The target is a probable glycosyltransferase from Christiangramia, or possibly one domain of it. The binding site is a largely hydrophobic helical surface near its C-terminus, bordered by a strand and loops.

Target sequence: MHSDDLYASSSVVEDVMKQFEVDDSLDGVYGDLIYTPKSDTSKVLRYWKSKDFDSSLLKQGWMPAHPTFILKKEVYEKYGNFDLAFKIAGDYDFMLRVLSDGINVKYIPQVLYKMRVGGESNKSLKNIIRKSREDLLALKNNGVGGVFTLLIKNFSKIGQFLRK

The starting design is a 79-residue minibinder with a short strand and three helices: DEEEEEIEEFDEEELKELFKRGYENADVLLELAETEEEKKFAEKFLKILNEIIENFGNPKKREKLIKKAKKLNKEVIKA

Predicted complex (target, then binder):
């Protein structure tokens, strides 16, 4: 088993399809994501629990877990001309653009995707710098925020590891 | 009850590396900061993250420092 199994599983796909069938006004959905070891997808390394959408959350650095963010085809057609100028943060830029424009999205409070993880070394530092610069550009281009947003985002991500 | 997430099982060395990455992210954000207020908050996050890393072998102290950082995060949101 690998991380795409949950994303591709018929149970999750059916649940998502039903959401769109019962609510014609719905533009998209998103849900929870877990990180698992590559060798054991039954073990949870990290749980990304999401919440109901509120546009003010974007200014706080919140975003849906991108692999769980599923939109109707026509929404992708409307907004899907985003430029590949972003190497790393193209998904963030796209999500900010779509969500700040006020599409109708619904939070499904269940795990929709399992992400298998591996370690990184010196590449991670270079990617951190580039991602931070691109995230900042995405926030500014979409008029959502800036450095404060990224500080909040960075620390909210770390808070996911707090054990009770 | 907060929606903050917990990790069911996690290698302690992997967790320490994630806090180190958080420190590196905050350091990059300090360099990108444009206002004095942004710089001040970035410096506060850096300080707390460094204390978490230095005290990583003490789970209770680590937890208190994480909660301190969460409180700071809420202050930044309201500002």
């Amino acid at each position: 088993m690998h991380s795409d199994d949950l994303y591709a599983s018929s149970s999750v796909v059916e649940d998502v399809m039903k959401q769109f069938e019962v609510d014609d006004s719905l533009d998209g959905v998103y849900g929870d994501l877990i990180y698992t070891p590559k060798s054991d997808t039954s073990k949870v390394l990290r749980y990304w629990k999401s919440k109901d959408f509120d546009s003010s959350l974007l200014k706080q650095g919140w975003m849906p877990a991108h692999p769980t963010f599923i939109l109707k085809k026509e929404v992708y057609e409307k907004y899907g001309n985003f430029d590949l100028a972003f190497k790393i943060a193209g998904d963030y830029d796209f999500m900010l653009r779509v969500l700040s424009d006020g599409i109708n999205v619904k939070y499904i409070p269940q795990v929709l995707y399992k992400m298998r993880v591996g370690g990184e070394s010196n590449k991670s530092l270079k990617n951190i710098i580039r991602k931070s610069r691109e995230d900042l550009l995405a926030l500014k281009n979409n008029g959502v925020g800036g450095v404060f947003t990224l500080l909040i985002k960075n620390f909210s991500k770390i808070g996911q590891f707090l054990r009770k | 009850d907060e929606e903050e997430e917990e990790i069911e099982e996690f290698d302690e060395e992997e967790l320490k590396e994630l806090f180190k990455r958080g420190y590196e992210n905050a350091d990059v954000l300090l360099e990108l900061a444009e206002t004095e207020e942004e710089k001040k908050f970035a410096e506060k996050f850096l300080k707390i993250l460094n204390e978490i890393i230095e005290n990583f072998g003490n789970p209770k102290k680590r937890e208190k420092l994480i909660k301190k950082a969460k409180k700071l995060n809420k202050e930044v949101i309201k500002a």

All structures here are predicted, and every binding verdict is computed from them rather than measured. Edited positions belong to the binder, and the residues they contact belong to the target. Each candidate is built on the baseline, the best design so far, and its edits carry forward only if it is predicted to bind better.

Determine whether predicted binding rises after E37R. No, it stays flat. Glutamate and arginine at this helix 2 position both rest against the target's F148, suggesting that the contact depends more on the side chain's carbon stem than on its charge.

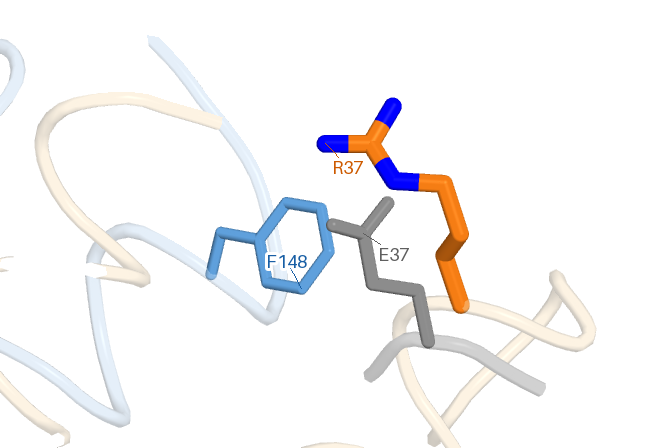
E37R beside the target's F148, with the old side chain gray, the new one orange and target residues blue. In every panel, a dashed line is a polar contact in that particular model; the discussion ignores those that don't recur across predictions.

Does E3Y make the binder stickier in the model? No, about equally sticky. In the N-terminal loop, glutamate only grazes the target's K49, whereas tyrosine lies against W48 and W62. The pose shifts too, and the new aromatic contacts bring no net gain.

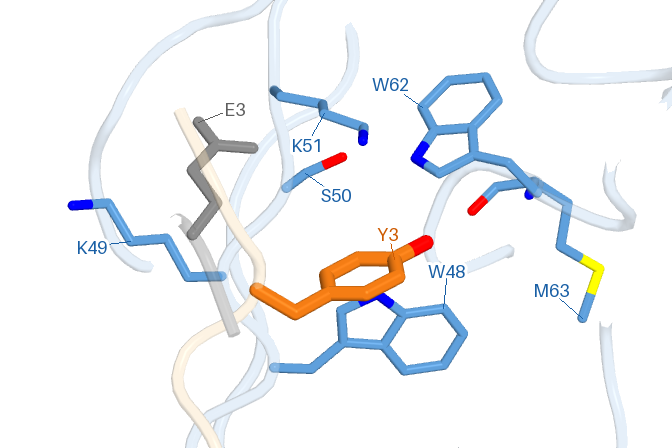
E3Y with target residues W48, K49 and W62.

Does E3R/F19L/A42G improve predicted affinity? No, it drops sharply, and the complex cannot be modelled reliably. In the baseline, E3 brushes the target's K49, F19 brushes I158, and A42 sits against L151. Glycine could destabilize helix 2, and leucine removes bulk from helix 1, but no edit can be singled out.

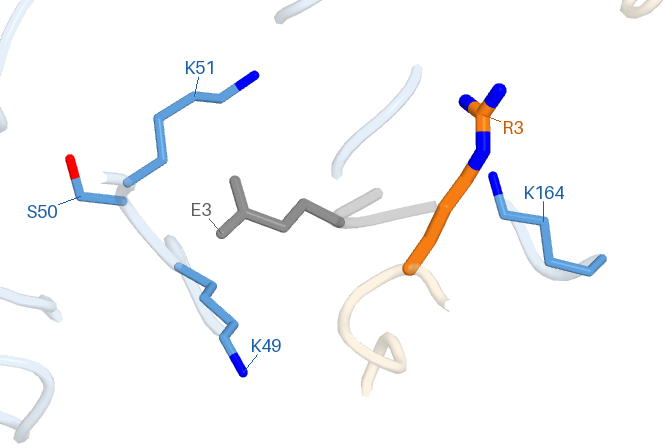
E3R near target residues K49, S50 and K51.

Is the L29A variant expected to bind more tightly than the baseline? No, less tightly. Leucine in helix 1 covers the target's L150 and L151, while alanine meets V147 and L151 in a shifted pose. New contacts form, including a backbone hydrogen bond from E6 to the target's Y47, but helix 1 loses its links to N154, I129 and S132. The leucine's bulk probably helps seat this helix.

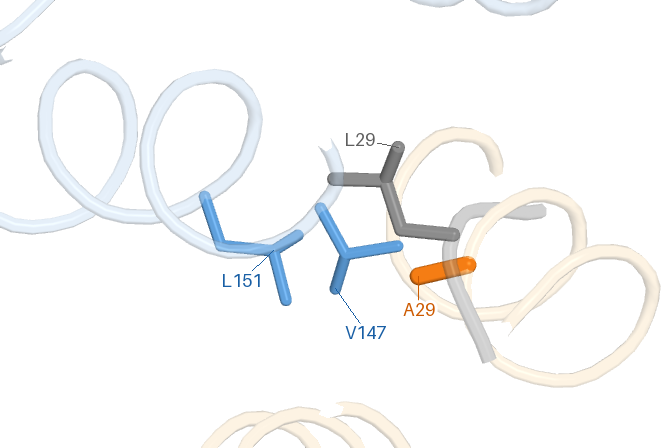
L29A with the target's V147 and L151, the old binder overlaid on the new pose.

Compare the K70M variant with the baseline: which is predicted to bind more tightly? The variant, which becomes the baseline. Lysine in helix 3 hardly reaches the target's G159 and L162. Methionine settles onto G159, and the binder's K67 gains contact with L162. Glycine leaves the target's backbone exposed, and a flexible, uncharged side chain plausibly covers it well.

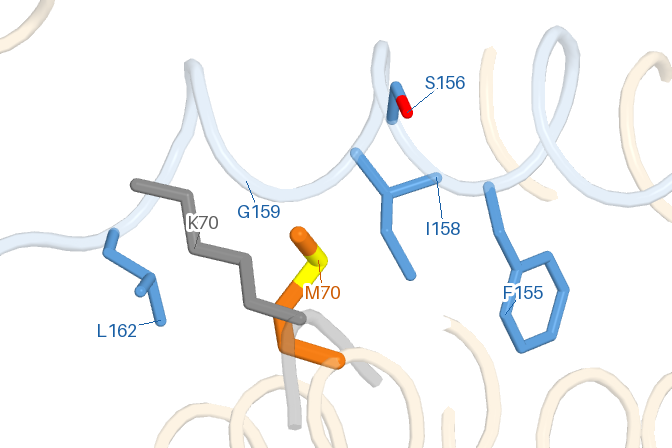
K70M among target residues S156, G159 and L162.

Determine whether computed binding rises after E8I. No, it stays flat. Just past the binder's strand, glutamate lies along the target's R46 and forms a salt bridge with it. Isoleucine contacts V44 and L45 instead, apparently an even trade.

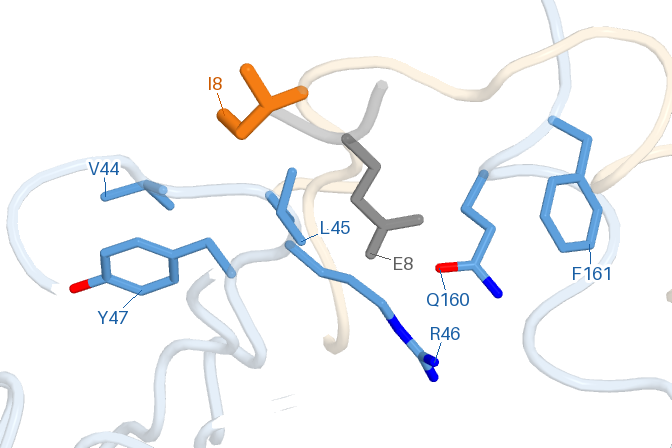
E8I with target residues V44, L45 and R46.

Does E24I/L32Y/M70F make the modelled binder stickier? No, less sticky. I24 adds the target's L125 to an existing contact with I128. Y32 hydrogen-bonds to R133 and keeps L136, but gives up S132, and F70 reaches L162 as well as G159. Meanwhile, the binder's A42 leaves L151 and its I77 leaves Q60. The rings may disturb the fit, though the edits' effects cannot be separated here.

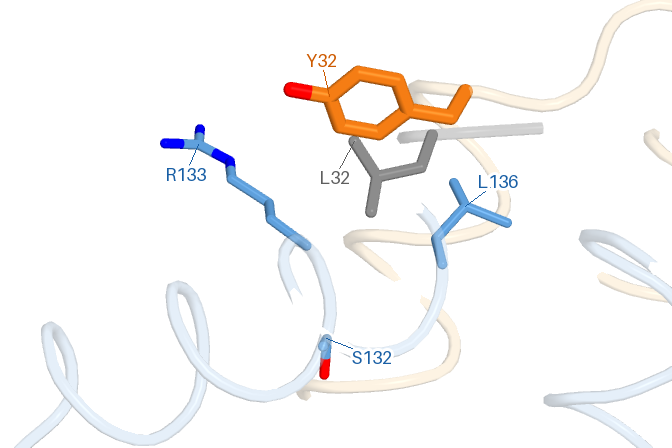
L32Y with target residues S132, R133 and L136.

Does E5D/E8Q/N25Q improve predicted affinity? No, affinity is steady. Position 5 has no lasting contact either way, and position 25 in helix 1 still only skims the target around I128 and N154. Q8 loses the salt bridge to R46, which again looks dispensable.

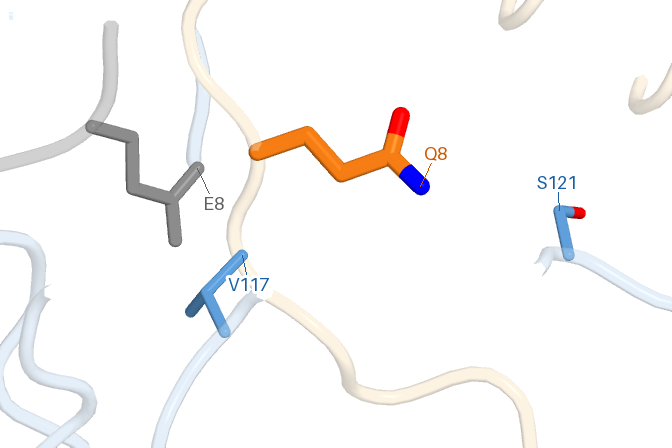
E8Q with the target's V117 and S121, the old binder overlaid on the new pose.

Is the A33I/E63A/I77E variant expected to bind more tightly than the baseline? No, far less tightly, and no trustworthy pose emerges. Beforehand, loop residue A33 just reaches the target's V147, while in helix 3, E63 rests on L162 and I77 on Q60 and I152. A carboxylate beside nonpolar I152 could be costly, but crowding at 33 or lost packing at 63 could also contribute.

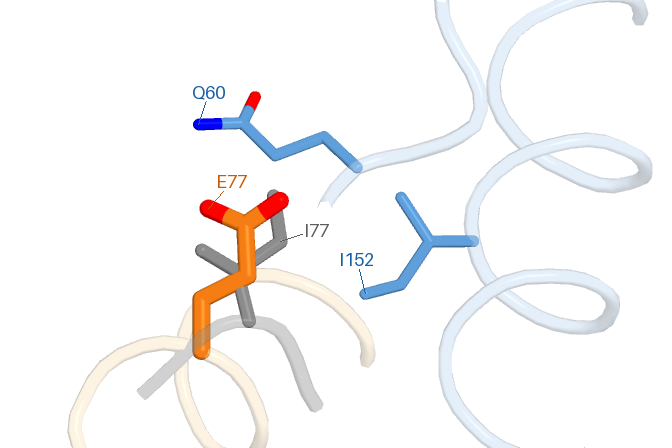
I77E with the target's Q60 and I152, the variant overlaid on the earlier pose.

Compare the E9R variant with the baseline: which binds more tightly in the prediction? Neither; they look equivalent. The loop glutamate has no stable partner in this baseline, and arginine merely grazes the target's L45 as the pose shifts. Neither charge seems to contribute much.

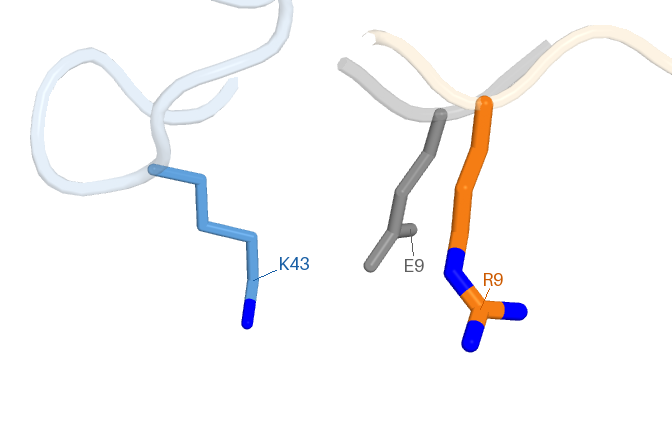
E9R near the target's K43.

Determine whether predicted binding rises after N73V. Yes, it rises, and N73V joins the baseline. Asparagine in helix 3 lies against the target's I152 and F155, whereas valine lies against F155 and S156. The binder's A69 gains I158, A79 gains F148, and R21 hydrogen-bonds to the K123 backbone, although A42 leaves L151 and I77 leaves Q60. Valine probably suits this greasy patch because it buries no polar amide.

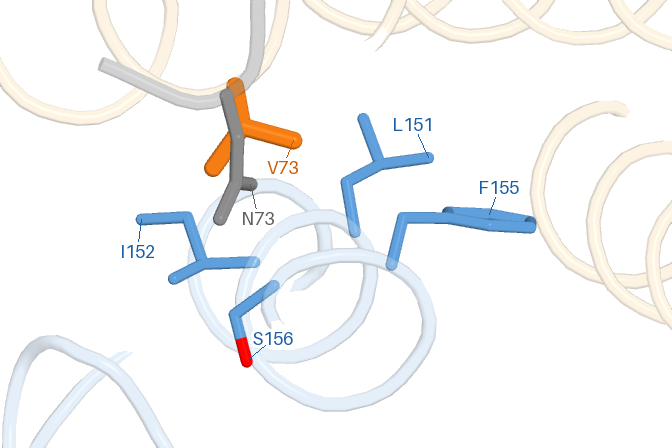
N73V among target residues I152, F155 and S156.

Does L29V/E37Q/V76A make the binder stickier in the model? No, less sticky. V29 keeps the target's L150 and L151, and Q37 keeps F148, but A76 in helix 3 loses F148 and holds only I152. R21's hydrogen bond also disappears, as does I66's contact with the target's F161. Shrinking two hydrophobic side chains is a plausible cause, in keeping with L29A, though neither edit is isolated.

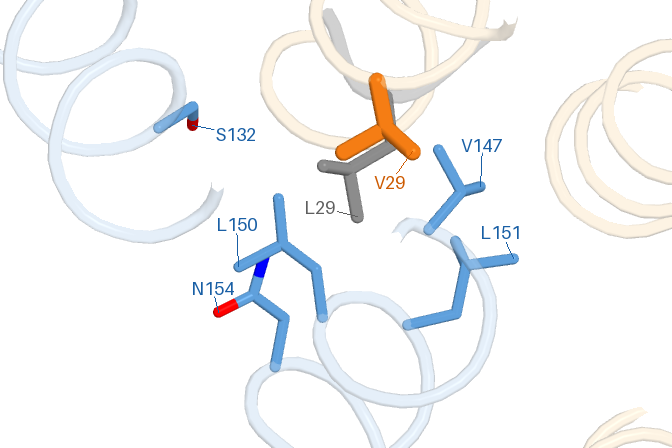
L29V with target residues L150, L151 and N154.

Does L18V/F19W/E38R improve computed affinity? No, it drops steeply, leaving no dependable pose. In the baseline, L18 and F19 of helix 1 both press on the target's F161, F19 also meets I158, and E38 of helix 2 lies across V147 and F148. Reshaping the cluster around F161 may spoil the fit, but the charge reversal could matter too.

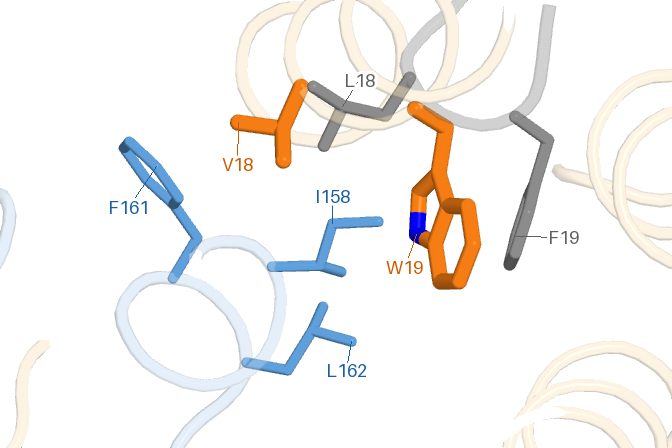
L18V and F19W with target residues I158, F161 and L162.

Is the E3D/E4D/F45I variant predicted to bind more tightly than the baseline? No, just as tightly. D3 gains firmer contact with the target's K49, while D4 loses its faint contacts. In helix 2, I45 keeps F155 but lets go of L151. The binder's F41 and A42 pick up L151, perhaps compensating.

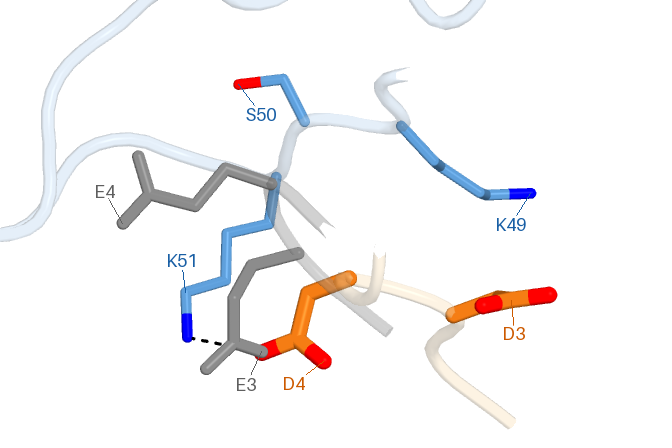
E3D and E4D near the target's K49, S50 and K51, the old binder overlaid on the new pose.

Compare the P59E variant with the baseline: which is expected to bind more tightly? Neither; they look equivalent. At this helix 3 position, neither proline nor glutamate makes lasting contact with the target, which likely explains the tie.

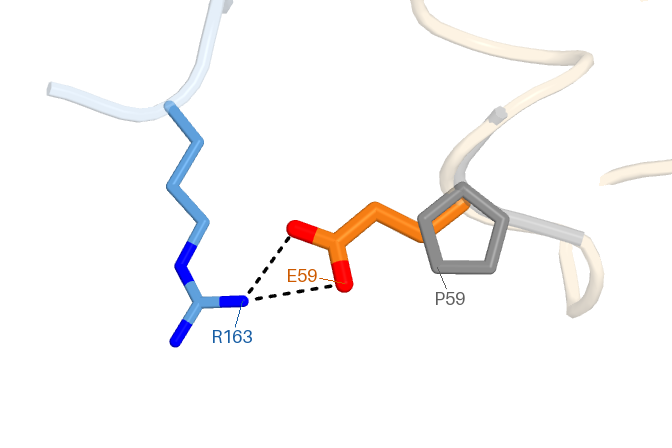
P59E with the target's R163.

Determine whether modelled binding rises after E24I. No, it stays flat. Glutamate in helix 1 touches the target's L125, and isoleucine adds I128, but the binder's E8 loses L45 and its L32 loses S132. This suggests that the aromatic edits, more than E24I, explain the earlier drop with E24I/L32Y/M70F, although that baseline differed.

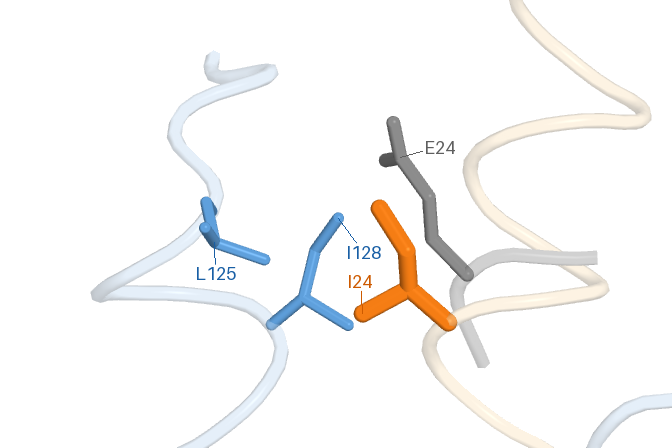
E24I with target residues L125 and I128.

Does N25I/P59E/I77R make the binder stickier in the model? Yes, stickier, and all three edits enter the baseline. I25 sits against the target's N154, which asparagine only skimmed, and E59 just reaches R163. R77 keeps isoleucine's contact with I152 and adds a hydrogen bond to Q60, a natural job for a long carbon stem with a polar tip. Since P59E alone changed little, the gain probably comes from N25I, I77R or the combination.

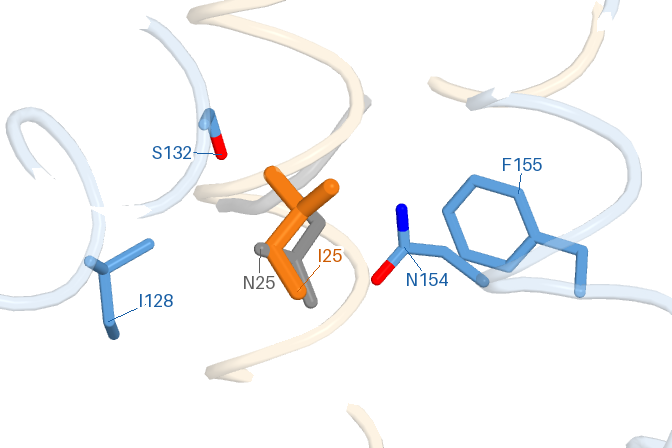
N25I among target residues I128, S132, N154 and F155.

The best design overall is N25I/P59E/K70M/N73V/I77R. It has a confidently modelled interface and is predicted to bind far better than the starting design.

Final sequence: DEEEEEIEEFDEEELKELFKRGYEIADVLLELAETEEEKKFAEKFLKILNEIIENFGNEKKREKLIKKAMKLVKEVRKA

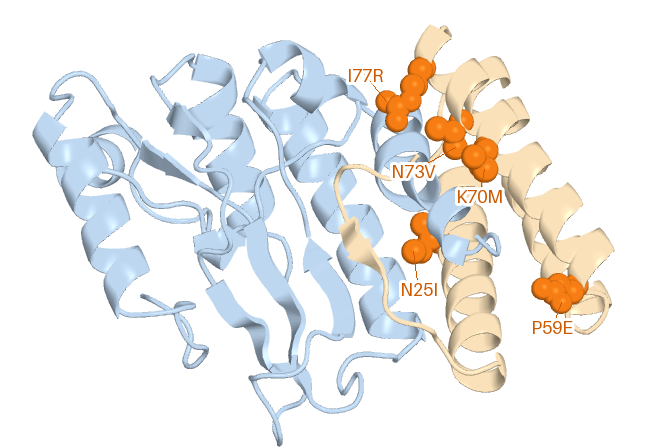
The final complex, with the target pale blue, the binder pale orange and side chains that differ from the start as orange spheres.

The predictions favor a binder that covers the target's hydrophobic helices with well-fitted nonpolar side chains. The binder's F10, L15, L18 and F19 gather around the target's F161, L29 covers L150 and L151, and F41 and V76 meet F148. The clearest preferences are leucine over alanine at 29, methionine over lysine at 70 against G159, and valine over asparagine at 73 against F155. Isoleucine at 25 and arginine at 77 are favored as part of a combination.

The binder's strand region pairs with the target's backbone at L45, Y47 and K49, but side-chain changes at binder positions 3, 8 and 9 can leave predicted binding unchanged, as can those at 24, 37 and 59. The predictions argue against shrinking L29. Less certainly, because these edits came in groups, they discourage trimming V76, reshaping L18 and F19, and placing aromatic rings at 32 and 70, glycine at 42 or glutamate at 77.